# Side-chain swaps in a nanobody against RelE

The target is the addiction module toxin RelE from the Parcubacteria group.

Target sequence: MRKIFPTGTFCRDVKRIVRRKRDISALYEIIEYLRIGKDIRLTSRPHKLQGKYEGCWECHIESDWILVWEYEDGGIVLARTGSHADLFE

Starting nanobody, numbered sequentially rather than by an antibody scheme: QVKLEESGGGLVQAGRSLRLSCAASEHISSFLLMGWFRQAPGKERESVAVIVIDDGGTSYADSVKGRFTISRDNAKKTLYLQMNSLKPEDTAVYYCAAADEENFRLSSWGQGTQVTVSS

Structure prediction before any mutation:
């Protein structure tokens, strides 16, 4: 299993997702897949980001809901989650 | 380290109410969020209700909106689920869980509390 390191910004993003009445369990499920190293290519289409979040990966949780993370020695840093507008504005 | 203990389940007639409790071994103010989940026989576990601990924001599954209310009492270290207008499809084992800010891991699943709704 990999260690998971949520950033403060990620935690604030999670609170926003709950306030917008989205089902947080979908996010938790993907994070657990990343923690155990389960392949998410078929369900969530992970890919590397360019530009603002260069060096990070993103995947889709649901329509207009993405998770952004970065691999580090010893684990995964959860950087952001939310809509494209929230994350790239 | 945190132990969560569910209680309050039982057998009830459709249309009636139950209140579930989840007692924590430590202060719940340290969590990012807490929630209730349920699992019916032969089905996957599903989220029922979630609360953000510091600001009280909530989210509910569509199937329970307007009938269930999640709440907490920080002084008592307790999370609640008020379940009104119960239906047979609410029959499940109910679990509480908490996610912290350090690793975003839900607490260990306990034995849960059985809710059975008869028609």
């Amino acid at each position: 299993m990999r260690k998971i390191f949520p950033t403060g910004t990620f935690c604030r993003d999670v609170k926003r997702i709950v306030r917008r009445k989205r089902d947080i369990s979908a996010l938790y499920e993907i994070i657990e897949y990343l923690r155990i190293g389960k392949d998410i290519r078929l369900t969530s289409r992970p890919h590397k980001l360019q530009g603002k979040y260069e060096g990070c990966w993103e995947c889709h949780i649901e329509s207009d809901w993405i998770l952004v993370w970065e691999y580090e020695d010893g684990g995964i840093v959860l950087a952001r989650t939310g809509s494209h507008a929230d994350l790239f504005e | 380290q945190v132990k969560l203990e569910e209680s309050g389940g039982g057998l009830v007639q459709a249309g009636r109410s139950l209140r579930l409790s989840c007692a924590a071994s430590e202060h719940i103010s340290s969590f990012l969020l807490m929630g209730w989940f349920r699992q019916a026989p032969g089905k996957e576990r599903e989220s029922v209700a979630v609360i953000v601990i510091d600001d009280g924001g909530t989210s509910y599954a569509d199937s329970v909106k307007g009938r269930f209310t999640i709440s907490r009492d920080n002084a008592k270290k307790t999370l609640y689920l008020q379940m009104n207008s119960l239906k047979p499809e609410d029959t499940a084992v109910y679990y509480c869980a908490a996610a912290d800010e350090e690793n975003f891991r839900l607490s260990s699943w306990g034995q849960g509390t059985q809710v059975t709704v008869s028609s």

Every structure and every effect on binding described here is computed, not measured.

## Trial 1

Is L32R/F104L predicted to do anything to binding at all?

Prediction: Yes, it weakens it greatly. In the starting design, our first parent, L32 in CDR1 rests against target C11, V14 and K15. F104 in CDR3 nestles among target F10, V14, Y28 and I31. Arginine brings a positive charge toward K15, and leucine offers less surface than phenylalanine. Either could hurt, but the variant cannot be placed reliably on the target. The parent stays.

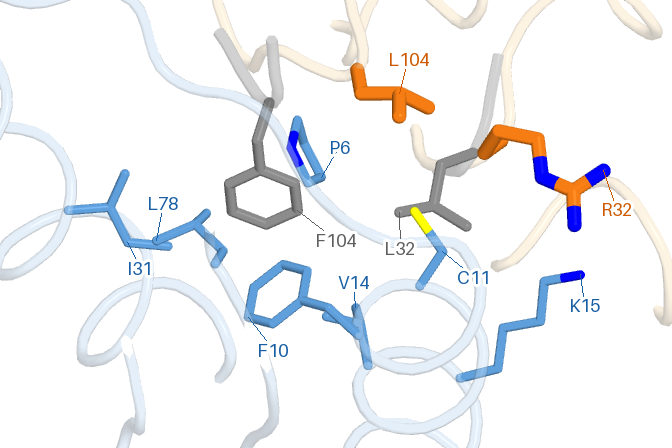
L32R/F104L overlaid on the parent's pose, with old side chains gray, new ones orange, and target residues including F10, V14 and K15 blue. In every panel, a dashed line is a polar contact in that particular model; the text follows the consensus of the predictions, so the two can differ.

## Trial 2

Does N103T/L106F retain, exceed or fall short of the parent's predicted binding?

Prediction: It roughly retains it. In CDR3, F106 lies against target Y28 as leucine did. T103 loses the backbone hydrogen bond to target R35 and only grazes the surface. Elsewhere, binder T58 gains a hydrogen bond to target K21, and binder R105 a salt bridge to target E32. Gains and losses may cancel, and neither swap is kept.

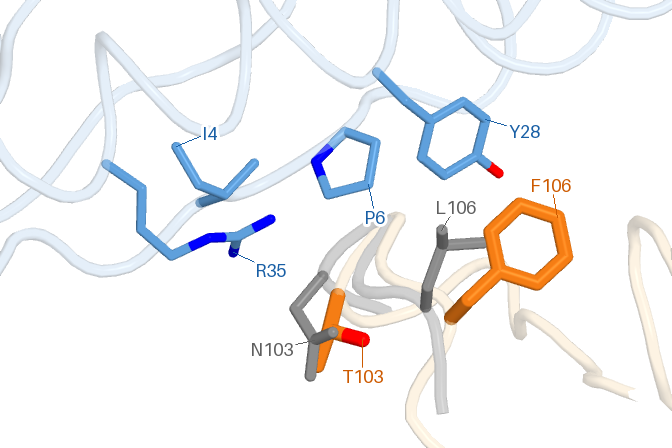
N103T/L106F beside target I4, P6, Y28 and R35.

## Trial 3

With E101D/F104Y, is the binder expected to become less sticky toward the target?

Prediction: Yes, far less sticky. Aspartate shortens a CDR3 side chain that leans on target C11, while tyrosine adds a hydroxyl to the ring lodged between two target helices. Burying that polar group could be costly, but no dependable pose emerges to show which swap matters. The parent is unchanged.

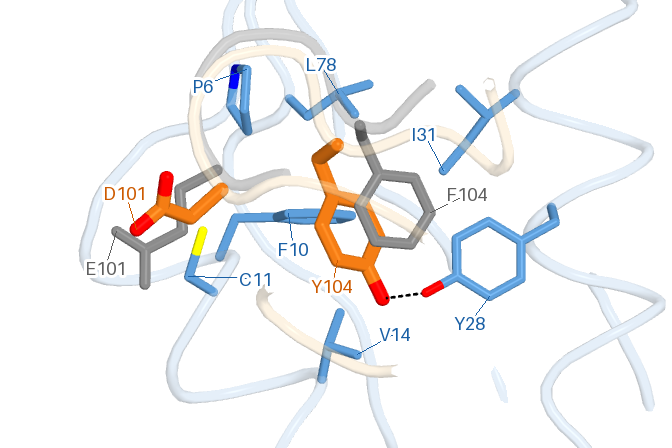
E101D/F104Y with target F10, C11, V14, Y28 and I31.

## Trial 4

Would you expect E101A/N103T/L106Y to loosen the binder's hold?

Prediction: No, it tightens it. All three swaps lie in CDR3. A101 only brushes target P6 and C11, where glutamate pressed on C11. T103 keeps the backbone hydrogen bond to target R35, and Y106 stays against target Y28.

Binder R105 gains a salt bridge to target E32, but that bridge and N103T both appeared in trial 2 without a net benefit. This suggests that shedding the charge at 101 or placing tyrosine at 106 helps, though neither is isolated. The variant becomes the parent.

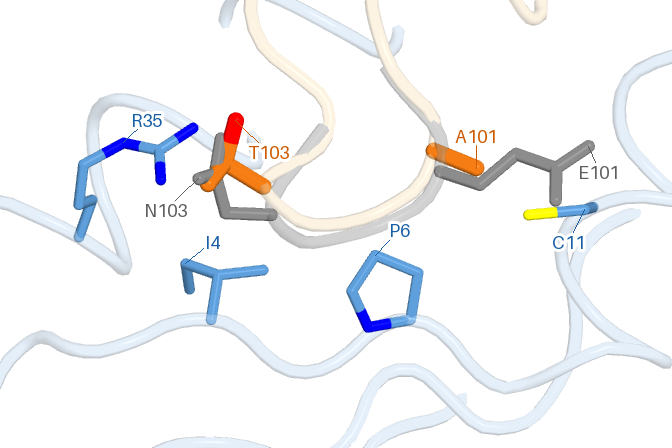
E101A and N103T near target I4, P6, C11 and R35.

## Trial 5

Does L33K/D55E have any effect on computed binding?

Prediction: Yes, it weakens it sharply. In the parent, L33 in CDR1 touches target Y28, and D55 in CDR2 forms a salt bridge with target R19. Glutamate preserves the acid, whereas lysine puts a charge into a nonpolar contact. That makes L33K the likelier cause, although the variant's position on the target is uncertain. The parent stays.

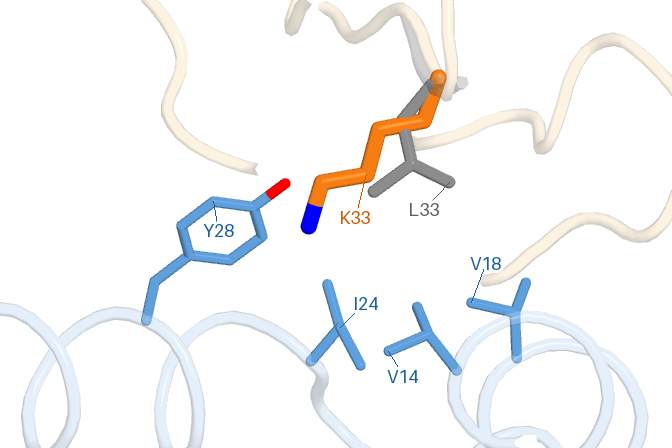
L33K overlaid on the parent's pose, with target V14, V18, I24 and Y28.

## Trial 6

Is T58I/F104S predicted to match, exceed or fall short of the parent's binding?

Prediction: It falls far short. T58 in CDR2 bonds to target K21 through its backbone, which isoleucine could also do. Serine at 104, however, removes the ring that meets target F10, V14, L27, Y28 and I31. Emptying that hydrophobic pocket is a plausible cause, with no trustworthy pose to confirm it. Both swaps are dropped.

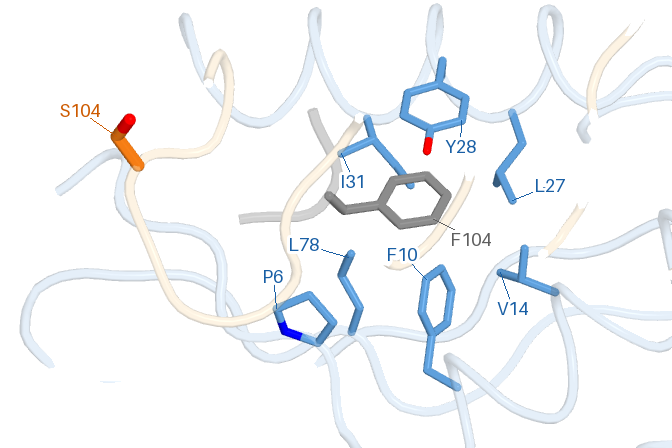
F104S overlaid on the parent's pose, among target F10, V14, L27, Y28 and I31.

## Trial 7

Does V50Y/E102R make the modelled binder less sticky?

Prediction: Yes, much less. V50 in CDR2 sits against target I24, where a bulky tyrosine may not fit. E102 in CDR3 only skims target I4 and P6, but arginine reverses its charge near a site already rich in basic residues. The modelled complex is too uncertain to separate these ideas, and the parent stands.

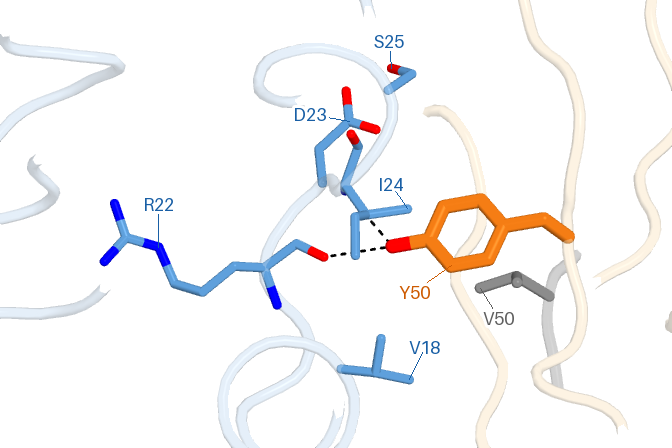
V50Y near target V18, R22, D23, I24 and S25.

## Trial 8

Should we expect D55E/G57S to loosen the binder's grip?

Prediction: No, it tightens it. Both swaps sit in CDR2, facing the end of a target helix. E55 keeps the salt bridge to target R19 and now also lies along target K15 and R19. Glycine at 57 hardly reached target V18, whereas serine rests against R19. The longer acid and the small added side chain probably cover these basic residues better. Both pass into the new parent.

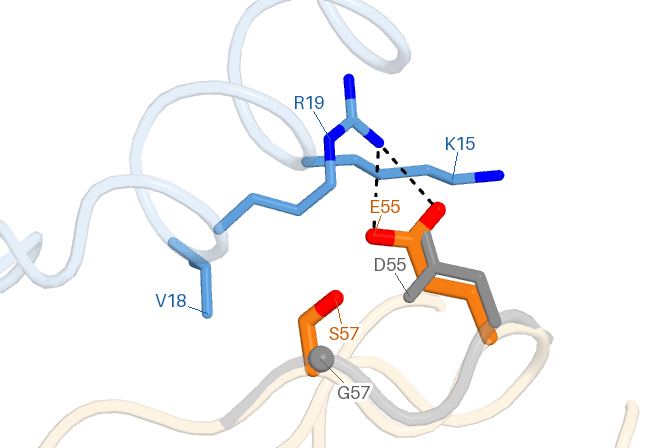
D55E/G57S with target K15, V18 and R19.

## Trial 9

Does D54Y/E102A/Y106S change predicted binding at all?

Prediction: Yes, it weakens it severely. Tyrosine at 54 in CDR2 cannot form aspartate's salt bridge to target K15, and serine at 106 gives up the ring that met target Y28. These look more costly than losing the faint contacts of binder E102, but no reliable pose shows it. The parent stays.

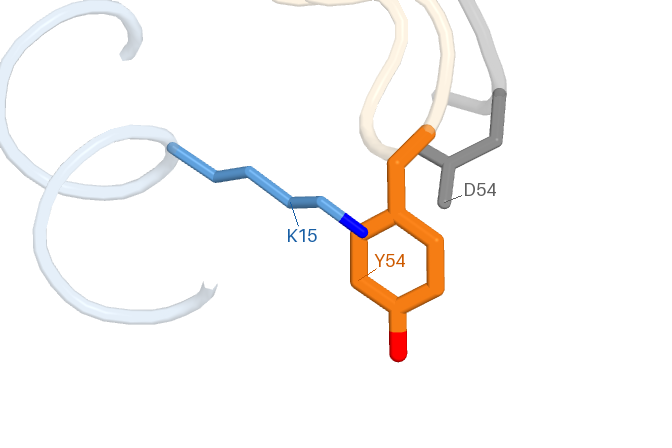
D54Y overlaid on the parent's pose, beside target K15.

## Trial 10

Does E55Y/R105Y keep, surpass or fall below the parent's computed binding?

Prediction: It falls far below. Y55 loses the salt bridge to target R19 and finds no lasting contact. Y105 touches target I4 and R35 but cannot pair charges with E32. The whole binder shifts: its L32 leaves target C11 for I24 and Y28, while its V50 and V52 part from target I24 and K15, respectively. The two salt bridges may help set the orientation. Neither swap is kept.

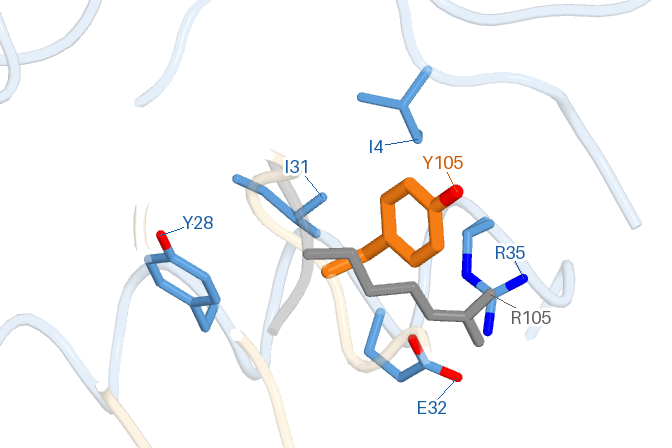
R105Y with target I4, Y28, I31, E32 and R35.

## Trial 11

With D54V/S57V/Y106F, is the binder predicted to lose stickiness?

Prediction: Yes, a great deal. Valines replace the CDR2 acid paired with target K15 and the serine beside target R19, while position 106 loses its hydroxyl. Branched, nonpolar side chains probably suit that charged patch poorly, though the variant has no convincing placement to inspect. The parent carries on.

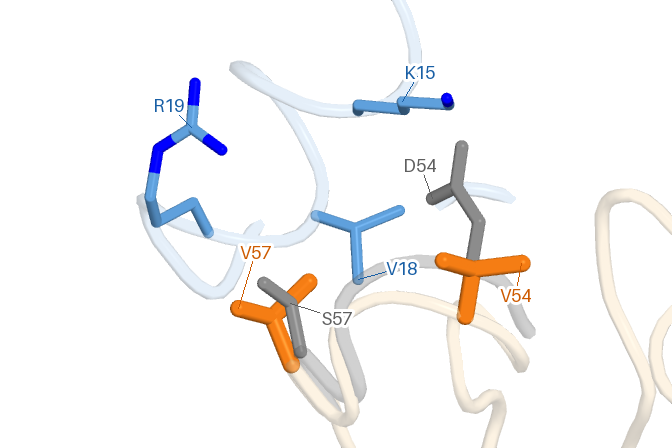
D54V and S57V near target K15, V18 and R19.

## Trial 12

Would you expect S57D/A99G/T103Y to weaken the binder's hold?

Prediction: Yes, the hold loosens. D57 still meets target R19, but binder E55 stops lying along target K15 and R19, perhaps because the neighbouring acids repel. In CDR3, G99 loses alanine's light touch on target Y28 and may make the loop more flexible. Y103 preserves the backbone hydrogen bond to target R35. All three swaps are dropped.

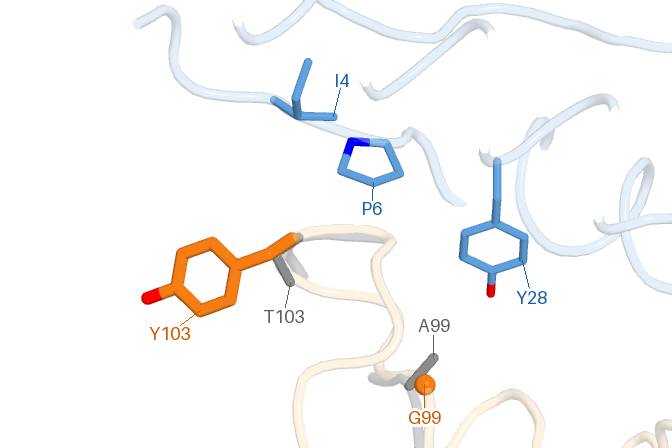
A99G and T103Y with target I4, P6 and Y28.

## Trial 13

Is D54L/Y106F expected to affect binding at all?

Prediction: Yes, it weakens it greatly. Leucine is close to aspartate in shape but has no charge to offer target K15. Phenylalanine keeps a ring for target Y28 and was tolerated at 106 in trial 2. Suspicion therefore falls on D54L, although the swaps are not separated and the pose is unresolved. The parent stays.

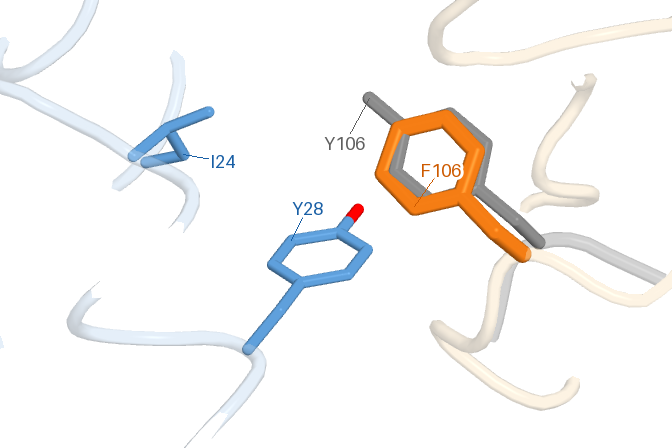
Y106F beside target I24 and Y28.

## Trial 14

Does the modelled binding of V50P/F104E equal, exceed or trail the parent's?

Prediction: It trails by a wide margin. Proline could distort the binder strand where V50 meets target I24. Glutamate at 104 would put a charge in the hydrophobic pocket around target F10 and V14. Either might explain why no credible pose is found. Neither swap is kept.

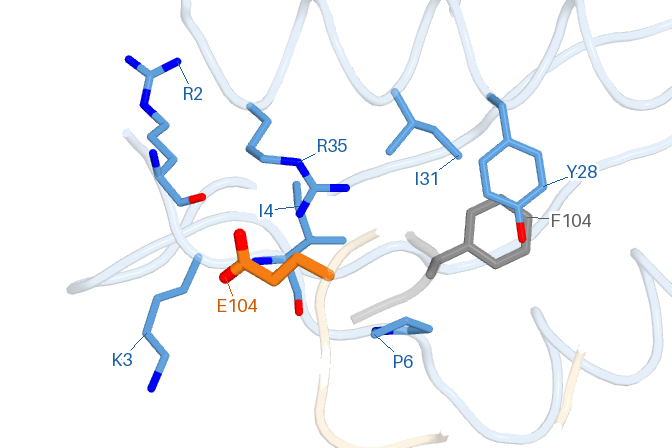
F104E overlaid on the parent's pose, with target I4, P6, Y28, I31 and R35.

## Trial 15

Is the binder predicted to be less sticky with F104W/R105T/Y106F?

Prediction: Yes, far less. W104 reaches target P6, F10 and Y28 but loses V14, L27, I31 and the backbone hydrogen bond to R35, as though too large to seat fully. T105 gives up the salt bridge to target E32 and only grazes Y28 and I31. F106 remains against target Y28, so the first two swaps seem the likelier causes. The parent stands.

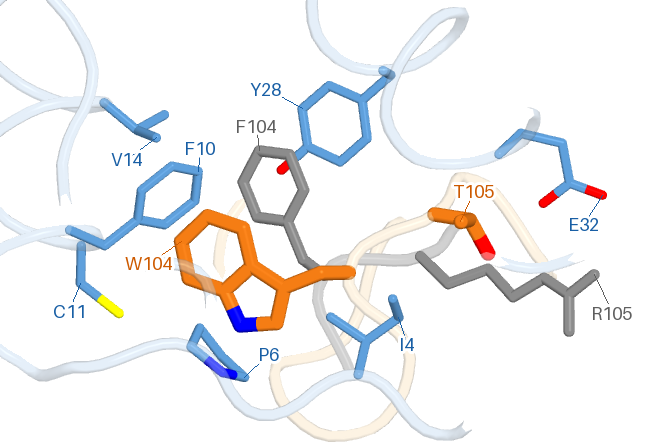
F104W and R105T with target P6, F10, V14, Y28 and E32.

## Trial 16

Would you expect A99F/F104L/R105N to slacken the binder's grip?

Prediction: Yes, greatly. F99 makes fuller contact with target Y28 than alanine did, but N105 has no stable partner. L104 keeps target F10 and the backbone bond to R35, yet trades V14, L27, Y28 and I31 for the strand residues I4, P6 and L78. Losing those helix contacts and the E32 salt bridge probably outweighs any gain at 99. The parent is unchanged.

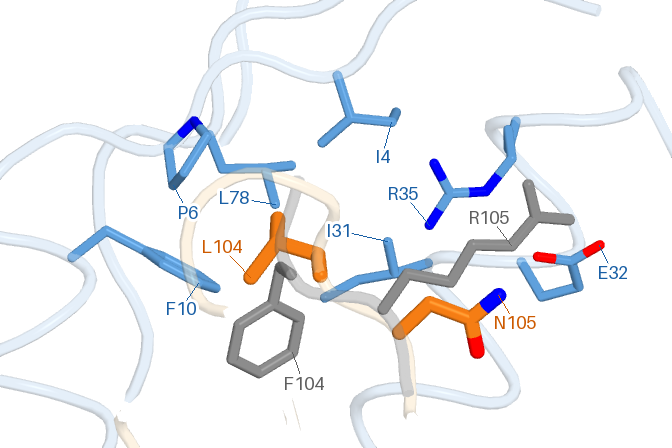
F104L and R105N with target I4, P6, F10, E32, R35 and L78.

## Trial 17

Does A99L/E102S do anything to predicted binding?

Prediction: Yes, it strengthens it. L99 settles against target Y28, which alanine scarcely reached. Binder Y106 gains a backbone hydrogen bond to Y28, while binder L33 loses its contact there. S102 skims target I4 and P6 just as glutamate did. Better nonpolar coverage of Y28 is the likeliest reason, though removing the charge at 102 may contribute. This variant becomes the parent.

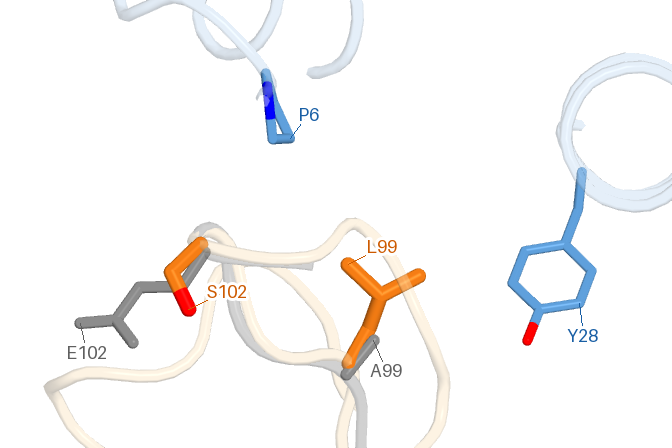
A99L/E102S near target P6 and Y28.

## Trial 18

Is L99I/T103N expected to retain, exceed or fall short of the parent's binding?

Prediction: It more or less retains it. I99 covers target Y28 as leucine did, N103 keeps the backbone hydrogen bond to target R35, and binder L33 picks up target V14. Similar chemistry at 99 and a bond that needs no particular side chain at 103 may explain the tolerance. The parent stays.

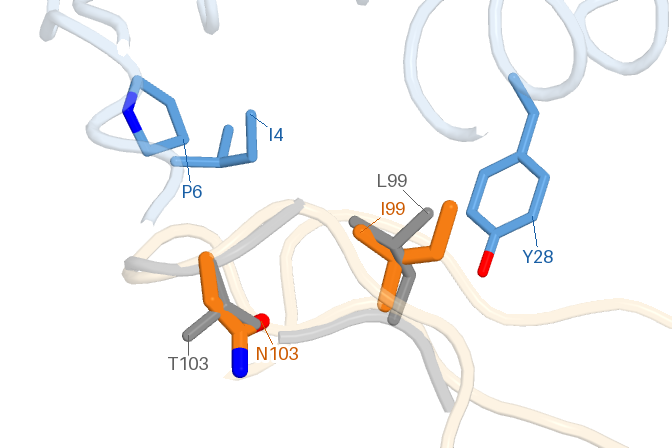
L99I/T103N with target I4, P6 and Y28.

## What this target wants from a binder

The best design comes from trial 17 and carries D55E/G57S/A99L/E101A/E102S/N103T/L106Y. It is predicted to bind far better than the starting nanobody, with a confidently modelled interface.

Final sequence: QVKLEESGGGLVQAGRSLRLSCAASEHISSFLLMGWFRQAPGKERESVAVIVIDEGSTSYADSVKGRFTISRDNAKKTLYLQMNSLKPEDTAVYYCAALDASTFRYSSWGQGTQVTVSS

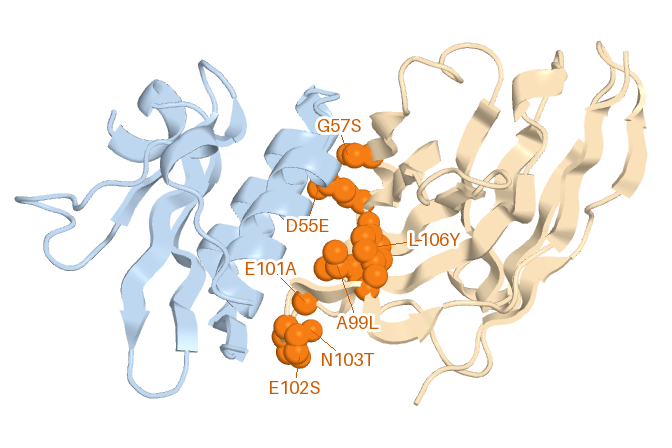
The final complex, with the target pale blue, the binder pale orange and side chains that differ from the start as orange spheres.

The predictions favor a hydrophobic centre built on binder F104, seated among target F10, V14, Y28 and I31. Every variant with leucine, tyrosine, tryptophan, serine or glutamate there fares much worse, though each also carries other swaps. Target Y28 is best served by leucine or isoleucine at binder position 99, with tyrosine at 106. Binder L32, L33 and V52 supply further nonpolar contact.

Around this centre, the predictions favor matched charges: binder D54 with target K15, binder E55 with target R19, and binder R105 with target E32. The best design has small, uncharged residues at 57, 101 and 102. Its T58 and S59 hydrogen bond to the target loop at K21 and R22, and its position 103, which bonds through the backbone, accepts threonine or asparagine.

Since the swaps come in groups, the cautions are inferences. The predictions argue against replacing binder F104, removing the three salt bridges, putting positive charges at 32 or 33, and placing a bulky ring or proline at 50.